The target is an endonuclease domain-containing protein from Alphaproteobacteria.

Target sequence: MRAPDFIRDRAKQLRHGMTLAERLLWIMLRRNARGMHFRRQHPVGPFILDFYCAEARLCIEIDGPVHDEADRIGRDLRRSAWLEKEGIRILRFTPAEVEFRPAYVLATITQATTGS

Starting antibody Fv, numbered sequentially along each chain: VH: EVQLVQSGAEVKKPGSSVKVSCKASGGDFIFAAISWVRQAPGQGLEWMGAIFQVKAEINYAQKFQGRVTITADESTSTAYMELSSLRSEDTAVYYCAREDDDNLSLAYWGQGTLVTVSS VL: NFMLTQPHSVSESPGKTVTISCTRSSGSIRLDFVQWYQQRPGSAPTTVIYENSKRASGVPDRFSGSIDSSSNSASLTISGLKTEDEADYYCQSNDSSIGTVVFGGGTKLTVL

Co-folded model of the target and the binder:
Amino acid sequence: MRAPDFIRDRAKQLRHGMTLAERLLWIMLRRNARGMHFRRQHPVGPFILDFYCAEARLCIEIDGPVHDEADRIGRDLRRSAWLEKEGIRILRFTPAEVEFRPAYVLATITQATTGS
Amino acid sequence: EVQLVQSGAEVKKPGSSVKVSCKASGGDFIFAAISWVRQAPGQGLEWMGAIFQVKAEINYAQKFQGRVTITADESTSTAYMELSSLRSEDTAVYYCAREDDDNLSLAYWGQGTLVTVSS
Amino acid sequence: NFMLTQPHSVSESPGKTVTISCTRSSGSIRLDFVQWYQQRPGSAPTTVIYENSKRASGVPDRFSGSIDSSSNSASLTISGLKTEDEADYYCQSNDSSIGTVVFGGGTKLTVL
Repeated sequence: MRAPDFIRDRAKQLRHGMTLAERLLWIMLRRNARGMHFRRQHPVGPFILDFYCAEARLCIEIDGPVHDEADRIGRDLRRSAWLEKEGIRILRFTPAEVEFRPAYVLATITQATTGS
Repeated sequence: EVQLVQSGAEVKKPGSSVKVSCKASGGDFIFAAISWVRQAPGQGLEWMGAIFQVKAEINYAQKFQGRVTITADESTSTAYMELSSLRSEDTAVYYCAREDDDNLSLAYWGQGTLVTVSS
Repeated sequence: NFMLTQPHSVSESPGKTVTISCTRSSGSIRLDFVQWYQQRPGSAPTTVIYENSKRASGVPDRFSGSIDSSSNSASLTISGLKTEDEADYYCQSNDSSIGTVVFGGGTKLTVL
């Protein structure tokens, strides 16, 4: 007998769960709208963006694991180039910045949404 | 699947206080705001306040500032609303409601708690 | 620090279309997303529309939401009215500047 349904269901939940940093950033973004509305997991062209504000054409991303290899860097560059061509800016933060410097993160995002 | 179960109906005298509980299950209790909304008989919805534990944030509607206290106990996944100095116009159904995981809509509602204030 | 104003009641015949307005008293309607809730007698409200125009899960596509900057208002439109649509409807926004929630006064929809 293979794994029970509750094990398969839990594995599905873990694959779709947010990290702590993602949850904290979302909490900062969803309540501080003021005409700049962020959405999660937003499809734009061939990509799904972590956090996207259409009003400011701004994508926010949280960096992945520290030891990413050249293949990941190459895919990131192609995505960044495509988004830049479409007039979409990208801001990137580390999990530590989101967790331990939330005022800095919010101020940086606010400047990006209002200074364009 | 988020569920909110509230404490039972109460009858109170003017000048007293009431404390309504709201037990949450099936979700991440501290990562979404829990709001308290009341509805007097035949009247509209009236937001009283909310608690957002992960942000250590509690906000009250100005009308209730000074009379309402909203608290939560993470270990039991239970939010509380206490309304003091009760008057007859505080007779209402009191709801707790939780925000959606992805937007600010109040997606999950308790069953409501009728509080009757009479002399 | 804004209010949302709705008509007290609206009525329309089955099969017809009704629009319920929600006017914001100060600041642009664009600043804060508008939600719409349906409430039947004896029940808690349920979400119909969120983020101005998105339908909640299970809500028929005859329900739609929109905003209009020129009138500074949101609208809930229900086409092909059914008797089961008879309920109270509330608009709602967050006041993101002070962290509070604002409900409209509610609209009783009667389907005649």

All structures and binding effects described here are computed predictions, not laboratory measurements.

Candidate 1 makes heavy-chain p.Lys55Phe + light-chain p.Phe33Tyr in the starting design, the first baseline. Lys55 (CDR-H2) touches target Ile27 and sits near the similarly charged Arg31, while Phe33 (CDR-L1) rests on target His37. Computed binding goes up, and both substitutions enter the baseline. Phe55 lies across Leu24, Ile27 and Met28 on a target helix, and Tyr33 keeps the His37 contact. Trading charge repulsion for hydrophobic packing is a likely reason, though neither substitution is tested alone.

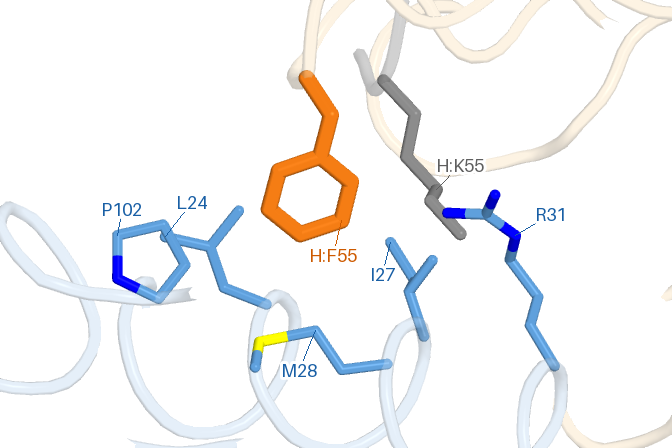
Heavy-chain p.Lys55Phe, with the old side chain gray, the new one orange, and target residues including Leu24, Ile27, Met28 and Arg31 blue. Here and below, any dashes link polar atoms that lie close in one sampled model; some don't hold up in repeat predictions, and the text doesn't count them.

Candidate 2 is heavy-chain p.Phe31Tyr + light-chain p.Lys54Arg. Phe31 (CDR-H1) covers target Leu20, Arg23, Leu24 and Ile27, whereas Lys54 (CDR-L2) has no consistent partner. The pair is predicted to be tolerated, and the baseline stays. Tyr31 reaches only Leu20 and Arg23, and Arg54 puts positive charge near target Arg39. Both changes preserve side-chain character, which may limit their effect.

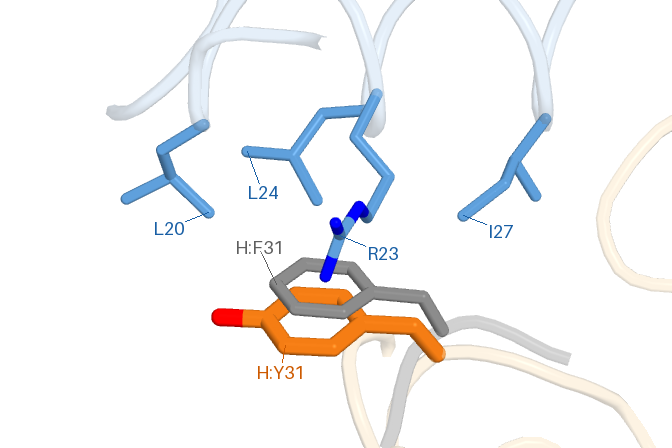
Heavy-chain p.Phe31Tyr with target Leu20, Arg23, Leu24 and Ile27.

Candidate 3, heavy-chain p.Phe31Leu, removes the aromatic ring from that same helical patch. Computed binding holds level, so Phe31 is retained. Leu31 touches only target Leu20. Elsewhere, heavy-chain Asp102 gains packing against target Arg40, and light-chain Ser96 loses its packing against target Arg34. The ring's wider reach appears dispensable.

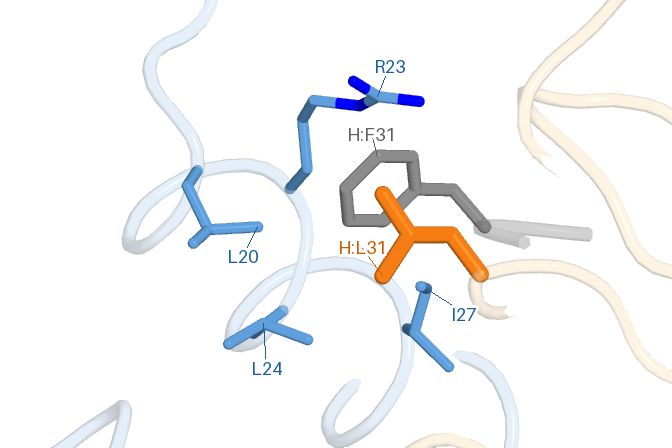
Heavy-chain p.Phe31Leu with target Leu20, Arg23, Leu24 and Ile27.

Candidate 4 combines heavy-chain p.Phe52His + light-chain p.Ser97Glu. Phe52 (CDR-H2) lies against target Ile27 and Arg31, and Ser97 (CDR-L3) grazes target Arg34. This design is predicted to bind more tightly and becomes the baseline. His52 gives up Ile27 but stays against Arg31 and adds a hydrogen bond to it, while Glu97 still only grazes Arg34. A polar ring plausibly suits a neighbouring arginine, although this comparison cannot separate the two substitutions.

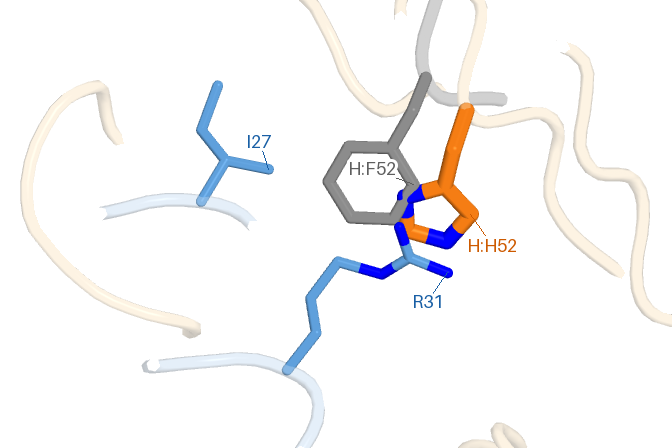
Heavy-chain p.Phe52His with target Ile27 and Arg31.

Candidate 5 carries heavy-chain p.Glu57Tyr + p.Leu104Pro. Glu57 (CDR-H2) forms a salt bridge with target Arg31, and Leu104 (CDR-H3) leans on target Arg30. Computed binding goes down sharply, and the pair is dropped. No reliable pose emerges, so the new contacts are unknown. The loss of an acid beside Arg31, proline's constraint on the loop backbone, or both could be responsible.

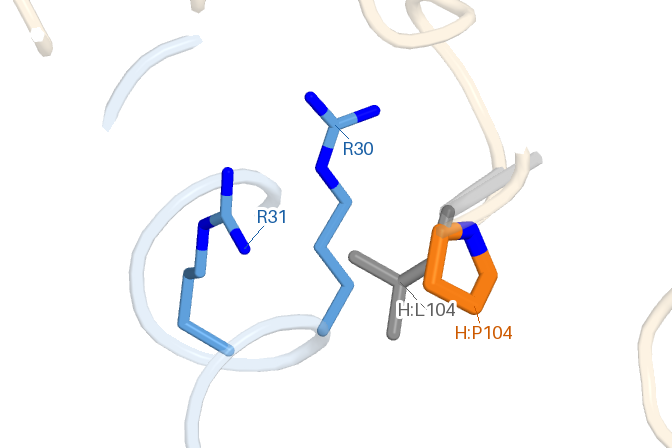
Heavy-chain p.Leu104Pro with target Arg30 and Arg31.

Candidate 6 is heavy-chain p.Asp28Phe + p.Leu104Tyr. Asp28 (CDR-H1) pairs with the charge of target Arg23, and Leu104 contacts target Arg30. The design is predicted to bind far worse and is set aside. Both new rings rest against those arginines, but the Arg23 salt bridge disappears and CDR-H3's backbone hydrogen bonds to target Trp26 and Arg30 rearrange. The cost may come from the lost charge or from extra bulk shifting the loop.

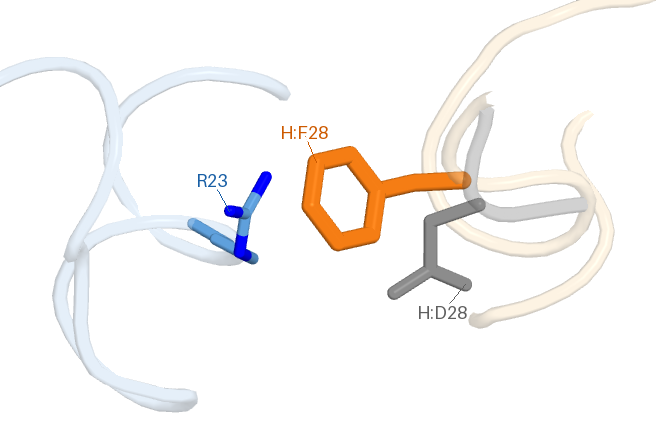
Heavy-chain p.Asp28Phe with target Arg23, the old binder overlaid on the new pose.

Candidate 7 joins heavy-chain p.Asp101Arg + light-chain p.Tyr33Gly. Asp101 (CDR-H3) hydrogen-bonds through its backbone to target Arg30, and Tyr33 sits on target His37. The combination is predicted to be severely damaging and is not kept. Its bound position is too uncertain to give contacts. Arginine probably suits this positive surface poorly, and glycine leaves no side chain for His37; either could matter.

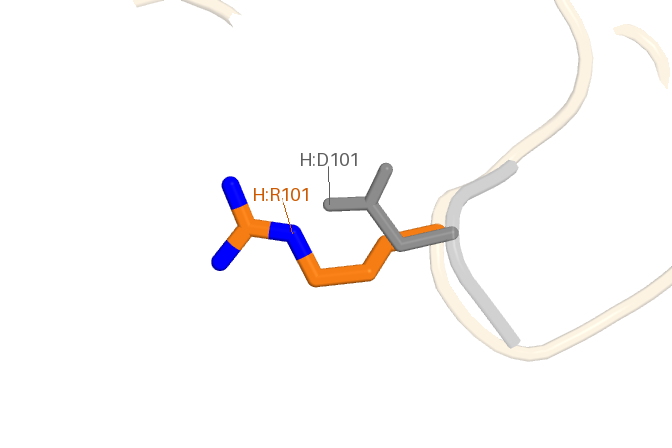
Heavy-chain p.Asp101Arg, the variant overlaid on the earlier design's pose.

Candidate 8 has heavy-chain p.Asn103Thr + light-chain p.Arg30Gly. Asn103 (CDR-H3) brushes target Arg30, while light-chain Arg30 (CDR-L1) makes a backbone hydrogen bond to target His37. It is predicted to bind more weakly, so the baseline stands. Both contacts survive, leaving no direct explanation. Light-chain Lys54 now approaches target Arg39 and light-chain Ser96 loses packing on target Arg34, which may reflect a small shift of the light chain.

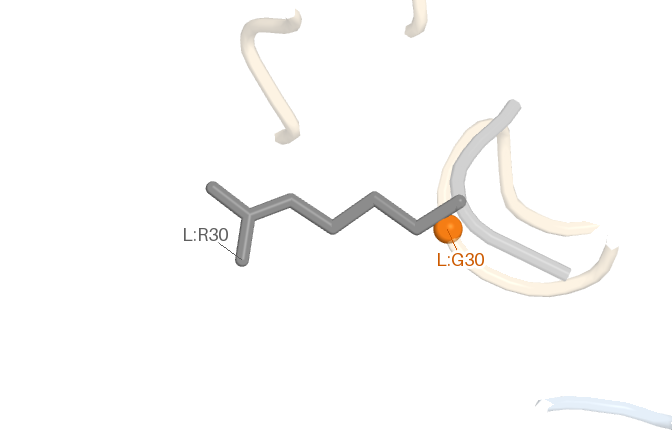
Close-up of light-chain p.Arg30Gly.

Candidate 9 is light-chain p.Gly99His, at a CDR-L3 position with no regular target contact. The substitution is predicted to be advantageous and joins the baseline. His99 packs against target Arg31 and hydrogen-bonds to Asn32, and heavy-chain Asp28 gains packing on target Arg23. The gain belongs to this single substitution, probably because a polar ring reaches a stretch of helix that glycine cannot.

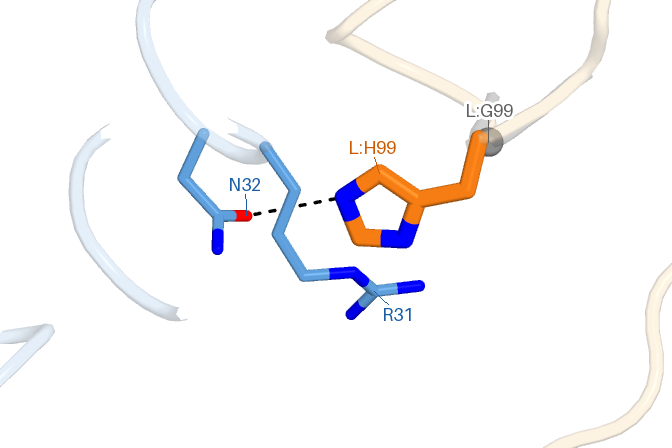
Light-chain p.Gly99His with target Arg31 and Asn32, the old binder overlaid on the new pose.

Candidate 10 carries heavy-chain p.Val54Ile + light-chain p.Asp32Ser. Val54 (CDR-H2) just reaches target Leu24, and Asp32 (CDR-L1) just reaches target His37. Computed binding goes down, and neither is kept. Ile54 packs against Leu24 and Ser32 remains marginal. However, heavy-chain Phe31 loses Leu24, heavy-chain Asp28 loses packing on target Arg23, and light-chain Ser96 loses a hydrogen bond to the backbone of target Arg34. Crowding by isoleucine or the removal of a negative charge might explain this.

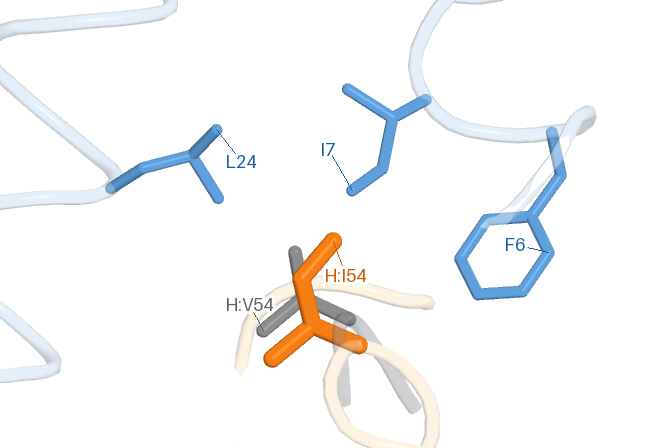
Heavy-chain p.Val54Ile with target Phe6, Ile7 and Leu24.

Candidate 11, light-chain p.Glu97Ser, restores the starting residue. In the current baseline, Glu97 lies along target Arg34 and forms a salt bridge with it. The reversal is predicted to be tolerated, and the baseline keeps Glu97. Ser97 hardly reaches Arg34, so the bridge seems to add little. This points to heavy-chain His52 as the likelier source of the gain in candidate 4.

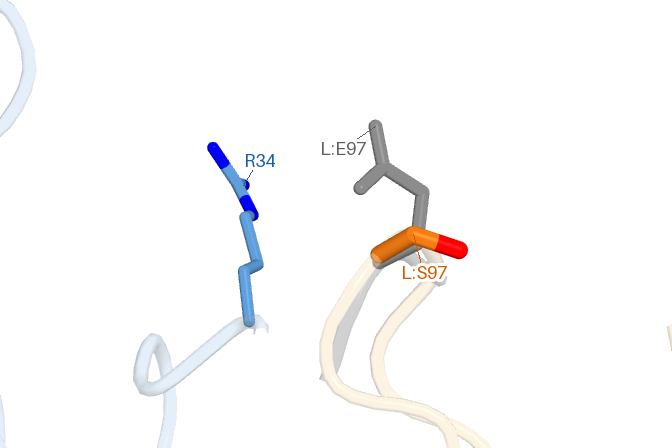
Light-chain p.Glu97Ser with target Arg34.

Candidate 12 repeats heavy-chain p.Phe31Leu on the current baseline, where Phe31 still spans target Leu20, Arg23, Leu24 and Ile27. Computed binding is about the same, and Phe31 stays. Leu31 touches Leu20 and Arg23. Every residue tried here keeps Leu20, suggesting that partial coverage of the patch is enough.

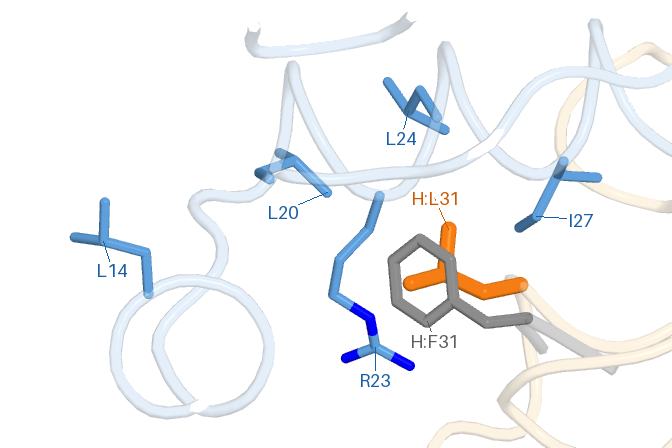
Heavy-chain p.Phe31Leu with target Leu14, Leu20, Arg23, Leu24 and Ile27.

Candidate 13 is heavy-chain p.Asp102Tyr + light-chain p.His99Asp. Asp102 (CDR-H3) has a salt bridge to target Arg40 and a backbone hydrogen bond to Trp26, while His99 engages target Arg31 and Asn32. The design is predicted to bind much more weakly and is discarded. Tyr102 keeps the Trp26 bond, touches target Met18 and Arg40, and hydrogen-bonds to the His16 backbone, but cannot form the salt bridge. Asp99 only skims Arg31. Losing the His99 contacts probably contributes, and tyrosine's bulk may too.

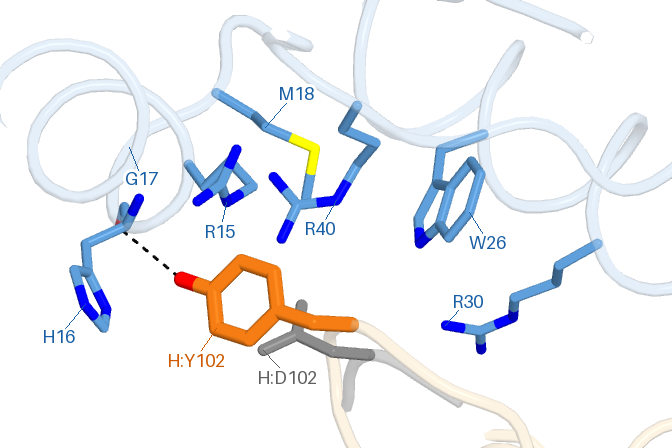
Heavy-chain p.Asp102Tyr with target residues including His16, Met18, Trp26 and Arg40.

Candidate 14, heavy-chain p.Asp28Glu, lengthens the acid that touches and pairs with target Arg23. It is predicted to bind about equally well, leaving the baseline unchanged. Glu28 loses the packing but keeps the salt bridge, so charge may matter more than length here.

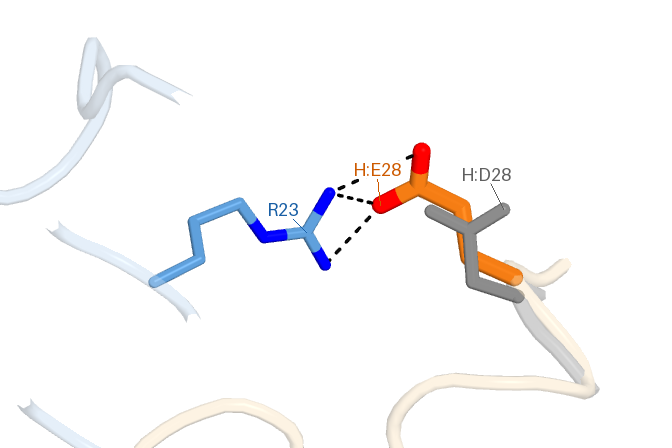
Heavy-chain p.Asp28Glu with target Arg23.

Candidate 15 combines heavy-chain p.Ile30Gln + light-chain p.Leu31Thr. Ile30 (CDR-H1) has no lasting target contact, and Leu31 (CDR-L1) hydrogen-bonds backbone to backbone with Gly35 in a target loop. Computed binding scarcely moves, and neither is adopted. Gln30 also lacks a partner, while Thr31 keeps the bond and adds contact with target Arg34. Neither side chain seems to bear much of the interface.

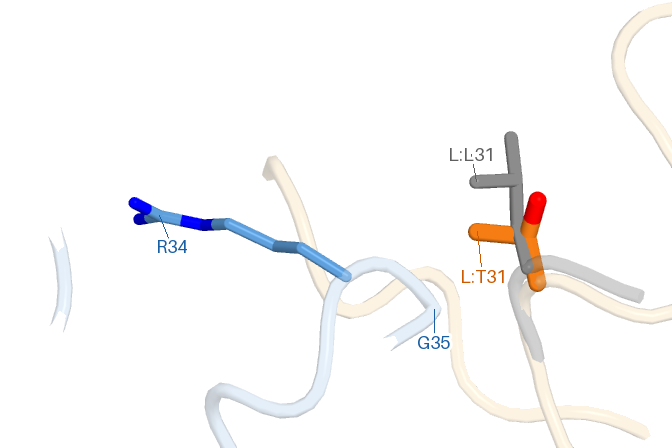
Light-chain p.Leu31Thr with target Arg34 and Gly35.

Candidate 16 is light-chain p.Leu31Asp, at the same backbone link to target Gly35. The substitution is predicted to be tolerated and is not carried forward. Asp31 preserves the link and rests against Gly35. A bond between backbones needs no particular side chain, which likely explains why leucine, threonine and aspartate fare alike.

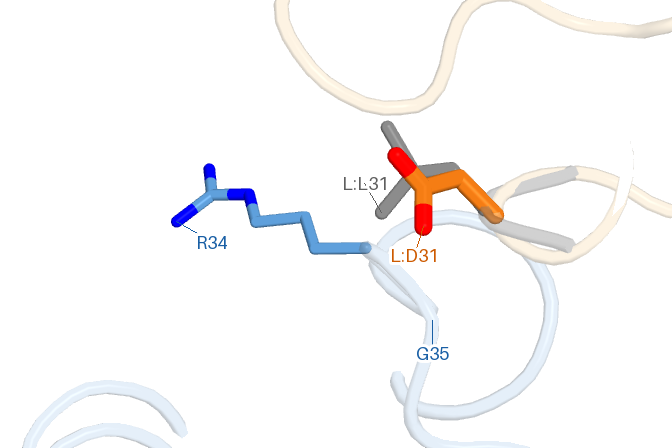
Light-chain p.Leu31Asp with target Arg34 and Gly35.

Candidate 17, heavy-chain p.Asp102Gln, replaces the acid that pairs with target Arg40 and bonds through its backbone to Trp26. Computed binding is essentially unchanged, and so the baseline remains. Gln102 keeps the Trp26 bond and hydrogen-bonds to Arg40. A neutral polar partner appears sufficient, so lost charge at this position is unlikely by itself to explain candidate 13.

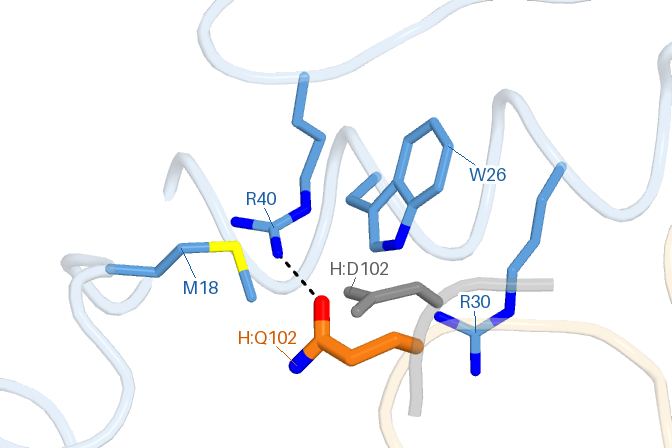
Heavy-chain p.Asp102Gln with target Met18, Trp26, Arg30 and Arg40.

The best design overall is candidate 9, which carries heavy-chain p.Phe52His + p.Lys55Phe and light-chain p.Phe33Tyr + p.Ser97Glu + p.Gly99His. It is predicted to bind far better than the start, with moderate confidence in the modelled interface.

Final sequence: VH: EVQLVQSGAEVKKPGSSVKVSCKASGGDFIFAAISWVRQAPGQGLEWMGAIHQVFAEINYAQKFQGRVTITADESTSTAYMELSSLRSEDTAVYYCAREDDDNLSLAYWGQGTLVTVSS VL: NFMLTQPHSVSESPGKTVTISCTRSSGSIRLDYVQWYQQRPGSAPTTVIYENSKRASGVPDRFSGSIDSSSNSASLTISGLKTEDEADYYCQSNDSEIHTVVFGGGTKLTVL

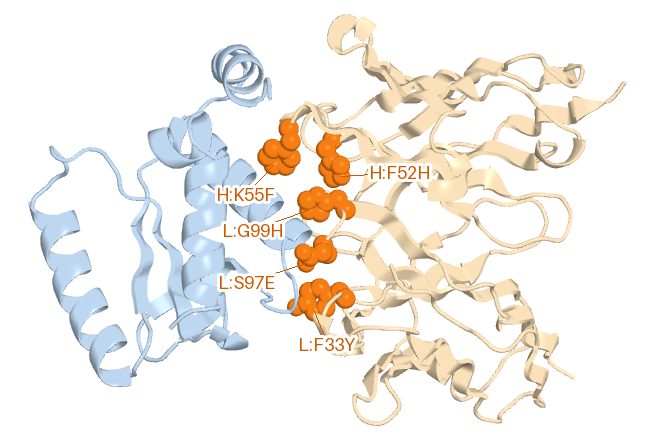
The final complex, with the target pale blue, the binder pale orange and side chains that differ from the start as orange spheres.

On this arginine-rich target, the predictions favor hydrophobic packing on the helix combined with polar or acidic partners for the arginines. The clearest single benefit comes from light-chain His99, a polar ring against target Arg31 and Asn32. Paired substitutions support histidine at heavy-chain 52 beside target Arg31, a hydrophobic ring at heavy-chain 55 over target Ile27 and Met28, and an aromatic at light-chain 33 on target His37.

The predictions also favor keeping heavy-chain acids at 28 and 57, facing target Arg23 and Arg31, and leucine at 104, although each is lost only alongside another change. Heavy-chain Glu99 pairs with target Arg30 but is never varied. Heavy-chain 102 accepts aspartate or glutamine opposite target Arg40, and there is latitude at heavy-chain 31 and light-chain 31 and 97.

The changes to avoid are those in the pairs with the largest predicted losses: arginine at heavy-chain 101, proline or tyrosine at heavy-chain 104, aromatics replacing the heavy-chain acids at 28, 57 or 102, glycine at light-chain 33 and aspartate at light-chain 99.